Designing a nanobody against a bacterial DUF2203 protein

The target is a bacterial DUF2203 domain-containing protein: MPRLSKRTFSYDEAISLFPHVRDLTRAAVQQIETLVHTLESRGELETRRQELEEAQERIFRAWAQRVQALGAEVKGPWLVDWDSGDGYYCWRFPEEALAFFHSYEDGFAGRLPIN

The starting nanobody, numbered sequentially along its chain, is: EVQLVESGGGLVQPGGSLRLSCAASGFTVKSHIMAWFRQAPGKEREGVSGIFSLADYTYYADSVKGRFTISSDNAKNTVYLQMNSLRPEDTAVYYCARSLIIRPPGLDPEQYDYWGKGTLVTVSS

Predicted starting complex, target first:
Amino acid sequence: MPRLSKRTFSYDEAISLFPHVRDLTRAAVQQIETLVHTLESRGELETRRQELEEAQERIFRAWAQRVQALGAEVKGPWLVDWDSGDGYYCWRFPEEALAFFHSYEDGFAGRLPIN
Amino acid sequence: EVQLVESGGGLVQPGGSLRLSCAASGFTVKSHIMAWFRQAPGKEREGVSGIFSLADYTYYADSVKGRFTISSDNAKNTVYLQMNSLRPEDTAVYYCARSLIIRPPGLDPEQYDYWGKGTLVTVSS
Repeated sequence: MPRLSKRTFSYDEAISLFPHVRDLTRAAVQQIETLVHTLESRGELETRRQELEEAQERIFRAWAQRVQALGAEVKGPWLVDWDSGDGYYCWRFPEEALAFFHSYEDGFAGRLPIN
Repeated sequence: EVQLVESGGGLVQPGGSLRLSCAASGFTVKSHIMAWFRQAPGKEREGVSGIFSLADYTYYADSVKGRFTISSDNAKNTVYLQMNSLRPEDTAVYYCARSLIIRPPGLDPEQYDYWGKGTLVTVSS
């Protein structure tokens, strides 16, 4: 199924969703970091590499699907854009706030602070 | 056993092009952040470009944007760096690197846990 919704957001609408997206993202990152730490502490990181690869892919895809279900767009690890109709409100973990915007043409690298 | 083998370096004139390859074994490039770094004589290793092909995401150092293109062929487990409009300051040993953990995009060498041996690129008239 393609993305469940295509939607534009005012800044206020994106801000209201942002804490949920931030929490989903923190949880996904924490799942991966916990697994890596566990394997490292057991000296198993290299011997169980395929297991780690499969888990990272699964966690990333599940996270992306949940973010997309809210109408936001996933543009990379752990990068979320909200389509404003004129460009994107742009957030990348672990930034504390939704504080950047870029035009459709400029992309993440050309993003500017909103204030 | 994890290996990264770079190839494609050589001598080229300013304005020329080269394509570097990084053949990986012992892991799947698709599921990792892969990057190219370079080190010129007497300088610190610096990030050039990175790719996370699971999300179709690429990024570049400012000094190479518009001239270099990173890509992957996941069926061949290989990452490429197409280098166009080469300049003398691009002269360096180019290294392929891998990050195990899916992280925000970055060109900090400390984020990468495996490195190839490098391939020399010389841009000289």

Every structure and effect described here comes from computer prediction rather than measurement.

How is predicted binding affected by the binder mutations F27Y, Y57W and I102F?

Result: It isn't, really, so the starting design remains the parent, the design we build on. In CDR3, I102 lies against target Q56, F60, P77 and W78, whereas the bulkier phenylalanine meets target I32, E33 and V36 in a shifted pose. In CDR2, W57 trades target L79 for P77, while position 27 in CDR1 stays peripheral. Gains may be offsetting losses.

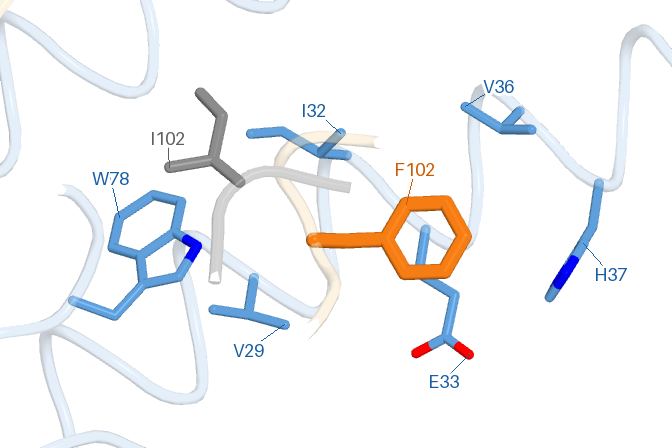
I102F near target I32, E33 and V36, with the old binder laid onto the new pose, the old side chain gray, the new one orange and target residues blue. Dashes in these pictures mark polar contacts in a single prediction; the discussion ignores those that don't recur across predictions.

If P105L were the only difference from the parent, would binding remain the same?

Result: No, it is predicted to increase, and this variant becomes the parent. This CDR3 position keeps its backbone hydrogen bond to target R92 but now rests on target L79 instead of P77. Leucine's longer hydrophobic reach and freer backbone may both help. Binder T28 and S31 also gain contacts with target E53, while binder L100 loosens its hold.

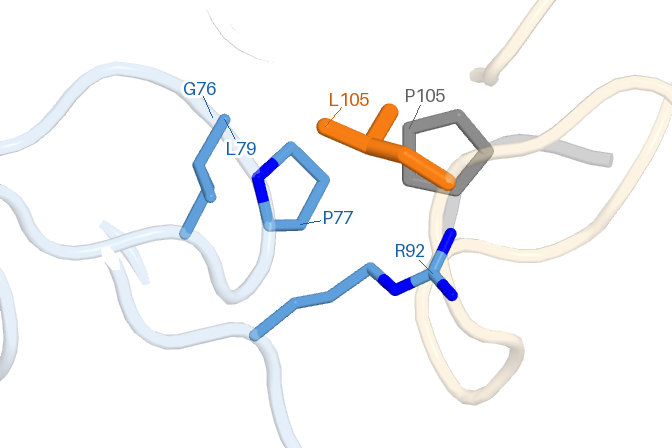
P105L beside target P77, L79 and R92.

Would S31N make the binder better?

Result: Probably not; predicted binding looks unchanged, and we keep serine. Either CDR1 residue leans on target E53 and makes a backbone hydrogen bond to target Q56, so the amide seems to add little.

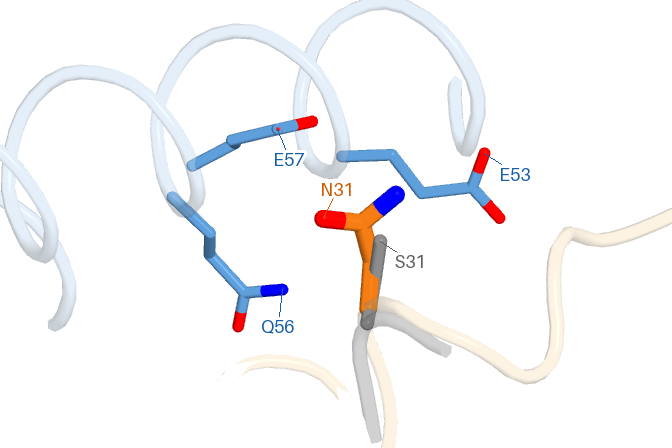
S31N beside target E53, Q56 and E57.

Is binding better after L54D, or not?

Result: Not. It is predicted to be far worse, and leucine stays. In CDR2, L54 sits against target E57 and F60; with aspartate, the binder cannot be placed reliably. A short, charged side chain probably covers the aromatic ring poorly and repels the glutamate.

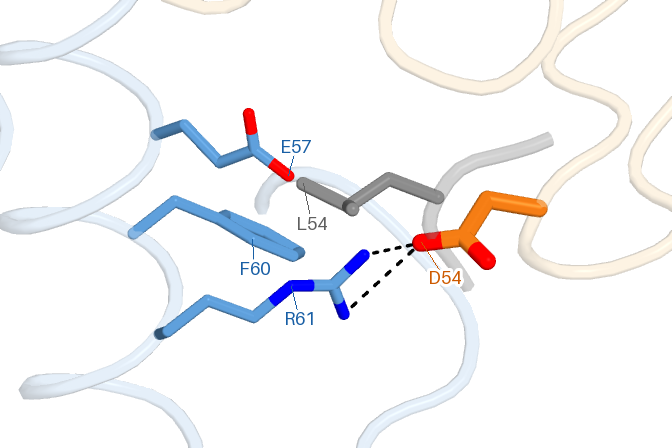
L54D with target E57, F60 and R61.

Would the variant with T28N, L54K, I101V and G106Q bind better or worse than the parent?

Result: Far worse, by prediction, so it is dropped. No dependable binding arrangement emerges. In the parent, T28 hydrogen-bonds to target E53, I101 nestles among target I32, Q56, P77 and W78, and G106 only grazes target R92. Another charge at binder position 54 is a plausible cause, but so is shortening I101.

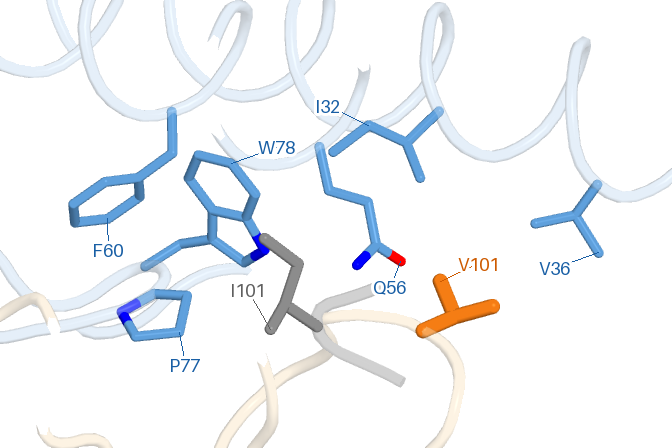
I101V, laid onto the parent's pose, near target I32, Q56, P77 and W78.

How is predicted binding affected by L100I, L105M and G106Q?

Result: Negatively, and the parent stands. Within CDR3, I100 gains contact with target L52 and a backbone hydrogen bond to target Q56. However, M105 loses leucine's hold on target L79 and R92, and Q106 finds no lasting partner. Those losses, with others in CDR1, may outweigh the gains.

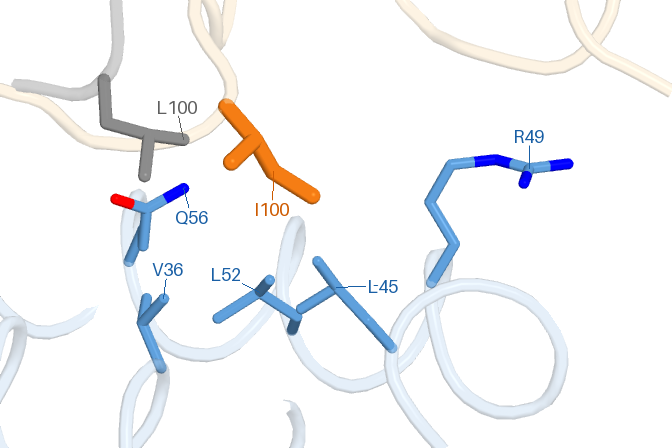
L100I among target V36, R49, L52 and Q56.

If F52M, R98K and R103L were the only differences from the parent, would binding remain the same?

Result: No, it is expected to fall sharply, and none is kept. The modelled complex is too uncertain to interpret. In the parent, CDR2's F52 lies against target F60 and P77, R98 forms a salt bridge with target E46, and R103 merely brushes the surface. Losing the ring or altering the salt bridge could each matter.

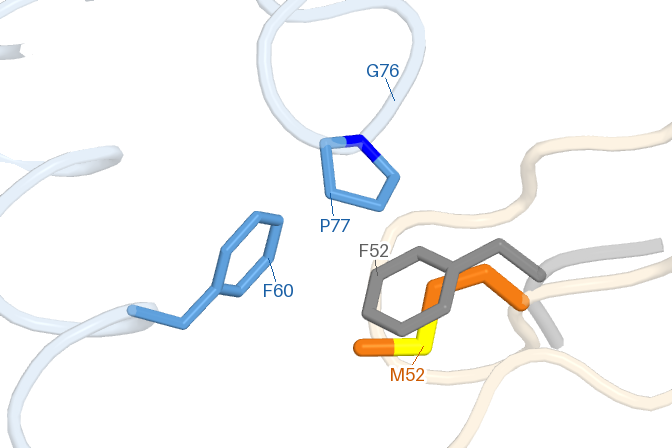
F52M with target F60, G76 and P77.

Would V29I make the binder better?

Result: Probably, yes; predicted binding improves, giving us a new parent. Neither residue at this CDR1 position steadily touches the target, so contacts do not explain the gain. The extra carbon might support the loop from within.

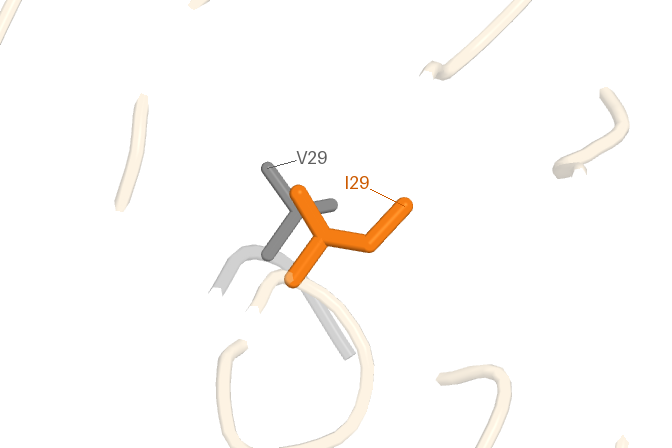
Binder mutation V29I, with no target residue close enough to draw.

Is binding better after L54M, Y57F and S99A, or not?

Result: Not. The prediction is far worse, and we keep the parent. M54 still meets target E57 and F60, F57 still meets target K75, G76 and L79, and CDR3 position 99 has no stable contact either way. Elsewhere, binder T28 loses its hydrogen bonds to target E53, and binder K30 its salt bridge to target E57. The damage may be indirect, and we cannot assign it to one mutation.

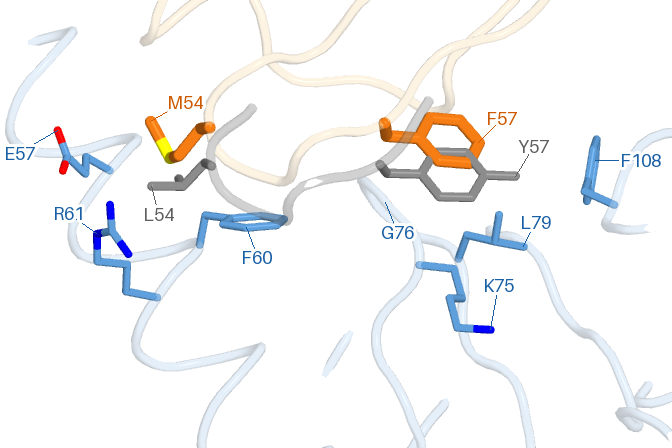
Y57F and L54M near target E57, F60, K75, G76 and L79.

Would the variant with F52M alone bind better or worse than the parent?

Result: Far worse in the prediction, so F52 stays. Its ring spans target F60, G76 and P77, while methionine retains only P77. This patch appears to need a broad, rigid aromatic face. The mutation could also account for the earlier loss with R98K and R103L, though that does not clear them.

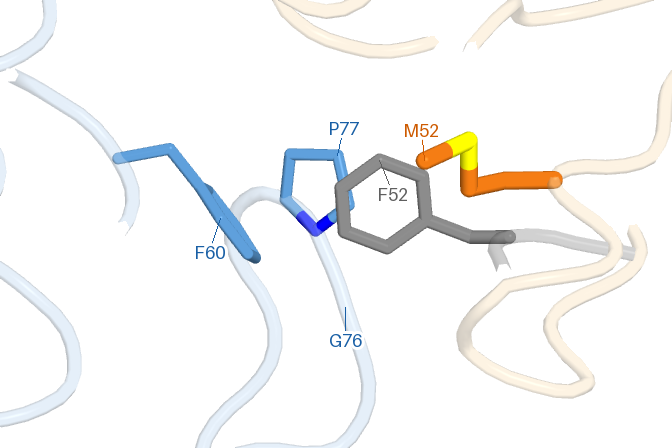
F52M beside target F60, G76 and P77.

How is predicted binding affected by H32E, F52A, I101V and L105E?

Result: Very negatively, and the variant is discarded. It has no trustworthy placement on the target. Alanine removes the ring we just examined, and valine trims a well-surrounded side chain. The glutamates put negative charge where H32 meets target E53 and where L105 meets the hydrophobic target L79. Any of these could contribute.

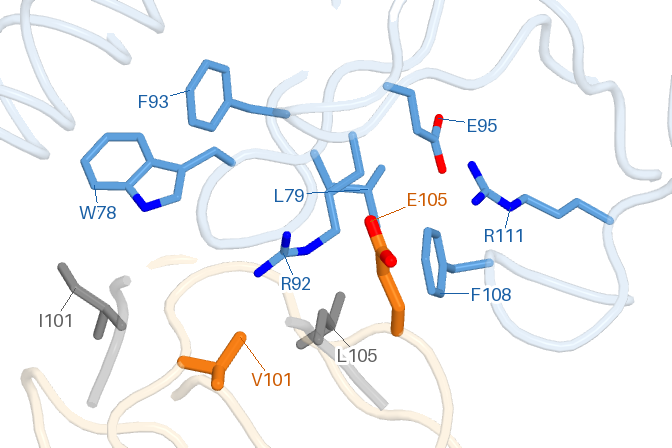
I101V and L105E, laid onto the parent's pose, near target W78, L79 and R92.

If Y57F were the only difference from the parent, would binding remain the same?

Result: Yes, it is predicted to stay about the same, and the parent is retained. Both rings cover target K75, G76 and L79, suggesting that the hydroxyl is dispensable.

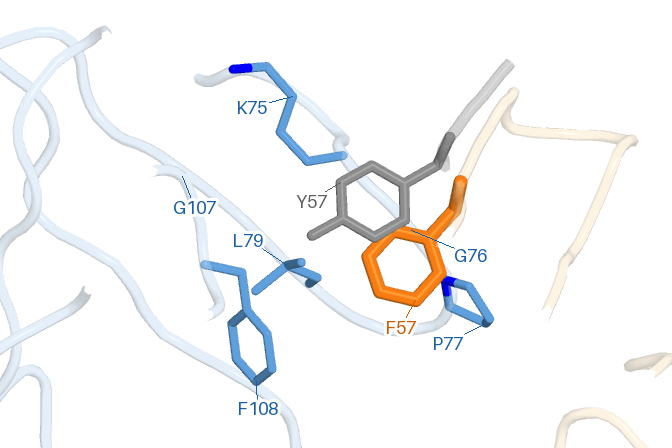
Y57F beside target K75, G76 and L79.

Would L54M, A55T, Y57F and G106S make the binder better?

Result: Probably, yes; computed binding improves, and all four carry forward. CDR2 spreads further over the target: M54 adds target R61, T55 adds target G76, and F57 adds target P77 and F108. Binder Y59 also reaches target F108, while S106 has no steady partner. Broader coverage may explain the gain. Since L54M and Y57F fared badly alongside S99A, either that mutation was harmful or their new companions compensate.

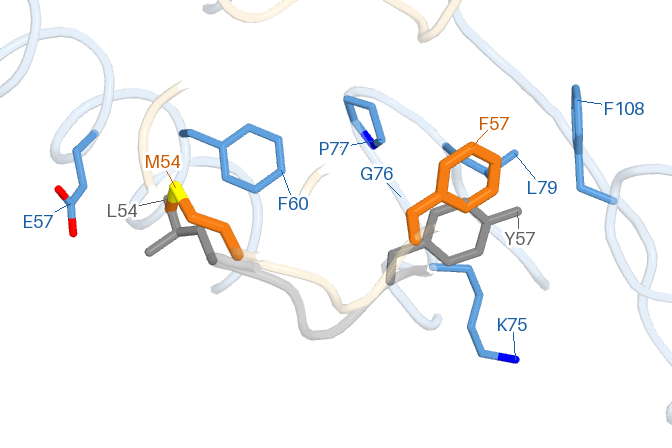
Y57F and L54M near target E57, F60, P77, L79 and F108.

Is binding better after F52I, F57M and Y59H, or not?

Result: Not. It is predicted to be much worse, and the parent stays. No reliable complex emerges. The parent's three CDR2 rings cover a surface running from target F60 and P77 to F108 and A109. Two aliphatic chains and a smaller, more polar ring probably cannot replace them.

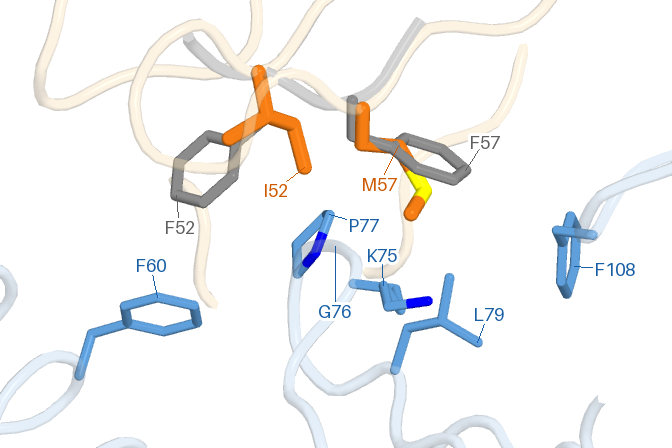
F57M and F52I, laid onto the parent's pose, near target F60, P77, L79 and F108.

Would the variant with H32Y, I101N, R103F and P104F bind better or worse than the parent?

Result: Far worse, as modelled, so we set it aside. Y32 adds a hydrogen bond to target R49, and F103 settles among target I32, Q56, F60, P77 and W78. But the polar N101 loses target I32, and F104 gives up proline's contacts with target W78, R92 and F93. CDR3 seems to rearrange at a cost that its new contacts do not repay.

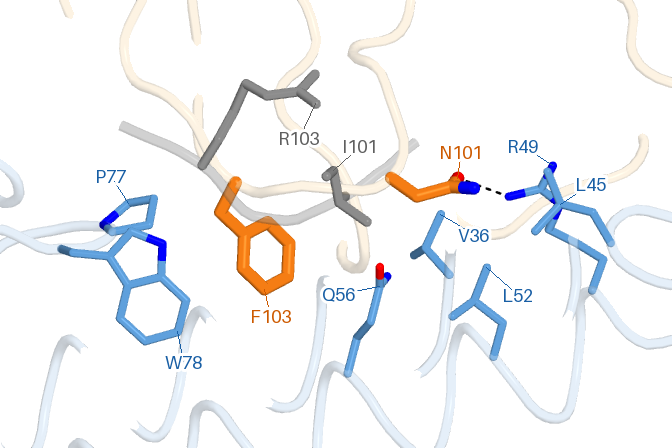
R103F and I101N near target V36, Q56, P77 and W78.

How is predicted binding affected by F27A, T28D, T55D and I102S?

Result: Very negatively, and nothing is kept. Small, polar S102 touches target I32 but loses isoleucine's fit against target Q56, F60 and W78, along with its backbone hydrogen bonds. D28 brings a like charge near target E53. D55 hydrogen-bonds to the backbone of target G76 but leaves target F60, and position 27 remains marginal. Lost hydrophobic contact and charge repulsion are both plausible causes.

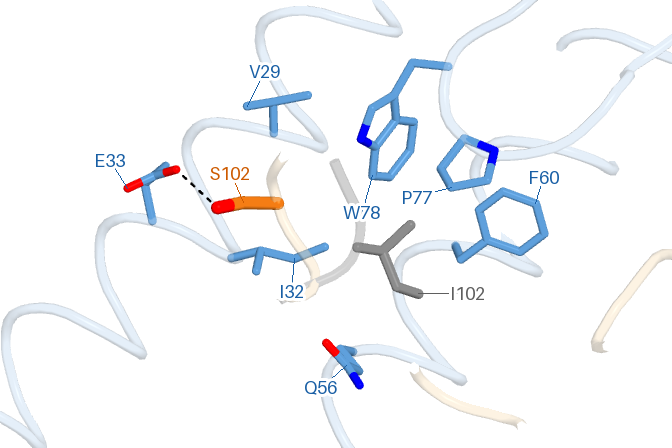
I102S near target I32, Q56, F60 and W78.

If G26H, K30D, M54N and R103M were the only differences from the parent, would binding remain the same?

Result: No, a large decrease is predicted, so the parent holds. D30 turns a like-charge encounter with target R61 into a salt bridge. However, N54 only skims target F60 and R61, and H26 loses glycine's backbone hydrogen bond to target R49. Position 103 hardly engages either way. The salt bridge apparently cannot offset the rest, which again fits a hydrophobic preference at binder position 54.

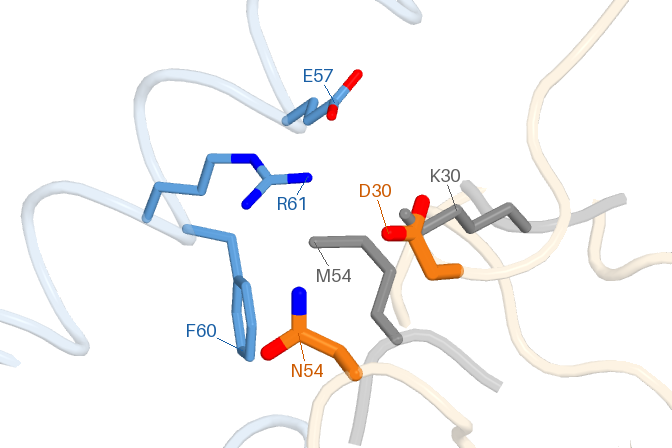
M54N and K30D beside target E57, F60 and R61.

Would K30S, H32S and S53V make the binder better?

Result: Probably, yes; binding is predicted to improve, and all three are kept. None of the new residues makes steady target contact. K30S removes a positive charge near target R61, while H32S gives up a hydrogen bond to target E53. Nearby, binder S31 gains contact with target E57, binder F52 with target G76, and binder T55 with the backbone of target K75. Reduced repulsion or subtly reshaped loops may be responsible, but no single mutation earns the credit.

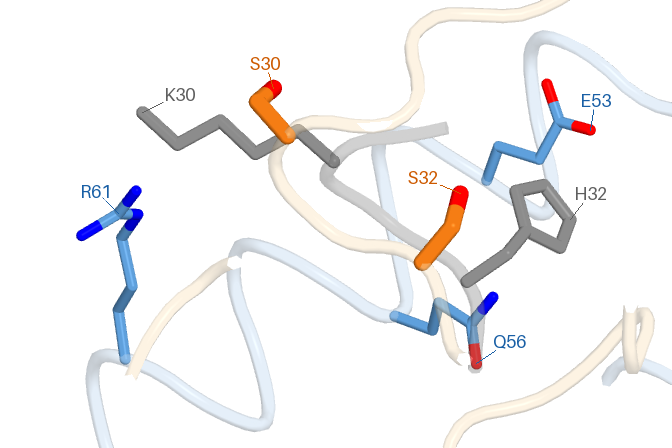
H32S and K30S with target E53, Q56 and R61.

This last variant is the best overall and is predicted to bind far better than the start. It carries V29I, K30S, H32S, S53V, L54M, A55T, Y57F, P105L and G106S, and its sequence is: EVQLVESGGGLVQPGGSLRLSCAASGFTISSSIMAWFRQAPGKEREGVSGIFVMTDFTYYADSVKGRFTISSDNAKNTVYLQMNSLRPEDTAVYYCARSLIIRPLSLDPEQYDYWGKGTLVTVSS

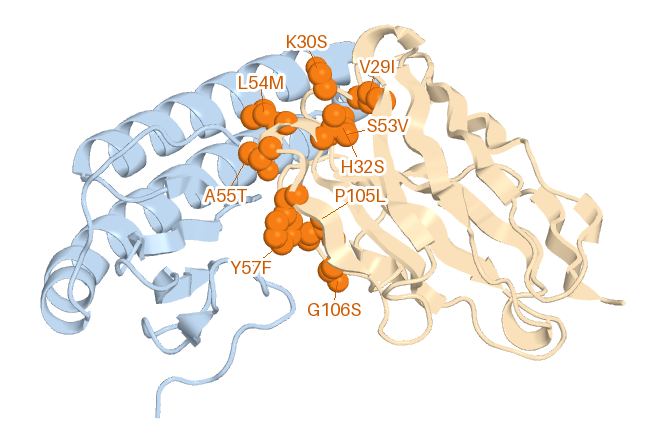
The final complex, with the target pale blue, the binder pale orange and side chains that differ from the start as orange spheres.

So what does this target want from a binder? The predictions favor hydrophobic coverage of target F60 and the stretch from K75 to L79. In the binder's CDR2, that means phenylalanine at 52, leucine or methionine at 54, and an aromatic ring at 57. In CDR3, they favor aliphatic residues at 100 to 102, proline at 104 against target W78, R92 and F93, and leucine at 105, with backbone hydrogen bonds to target Q56, W78 and R92. In CDR1, they favor isoleucine at 29 and accommodate small, neutral residues at 30 to 32, near the target's charged helix.

The predictions argue most directly against removing the binder's ring at 52 or putting aspartate at 54. Combined mutations also caution against other polar residues at 54, polar replacements at 101 and 102, and acidic residues beside target E53. A new salt bridge or aromatic contact appears to be of little help when the existing hydrophobic fit is lost along the way.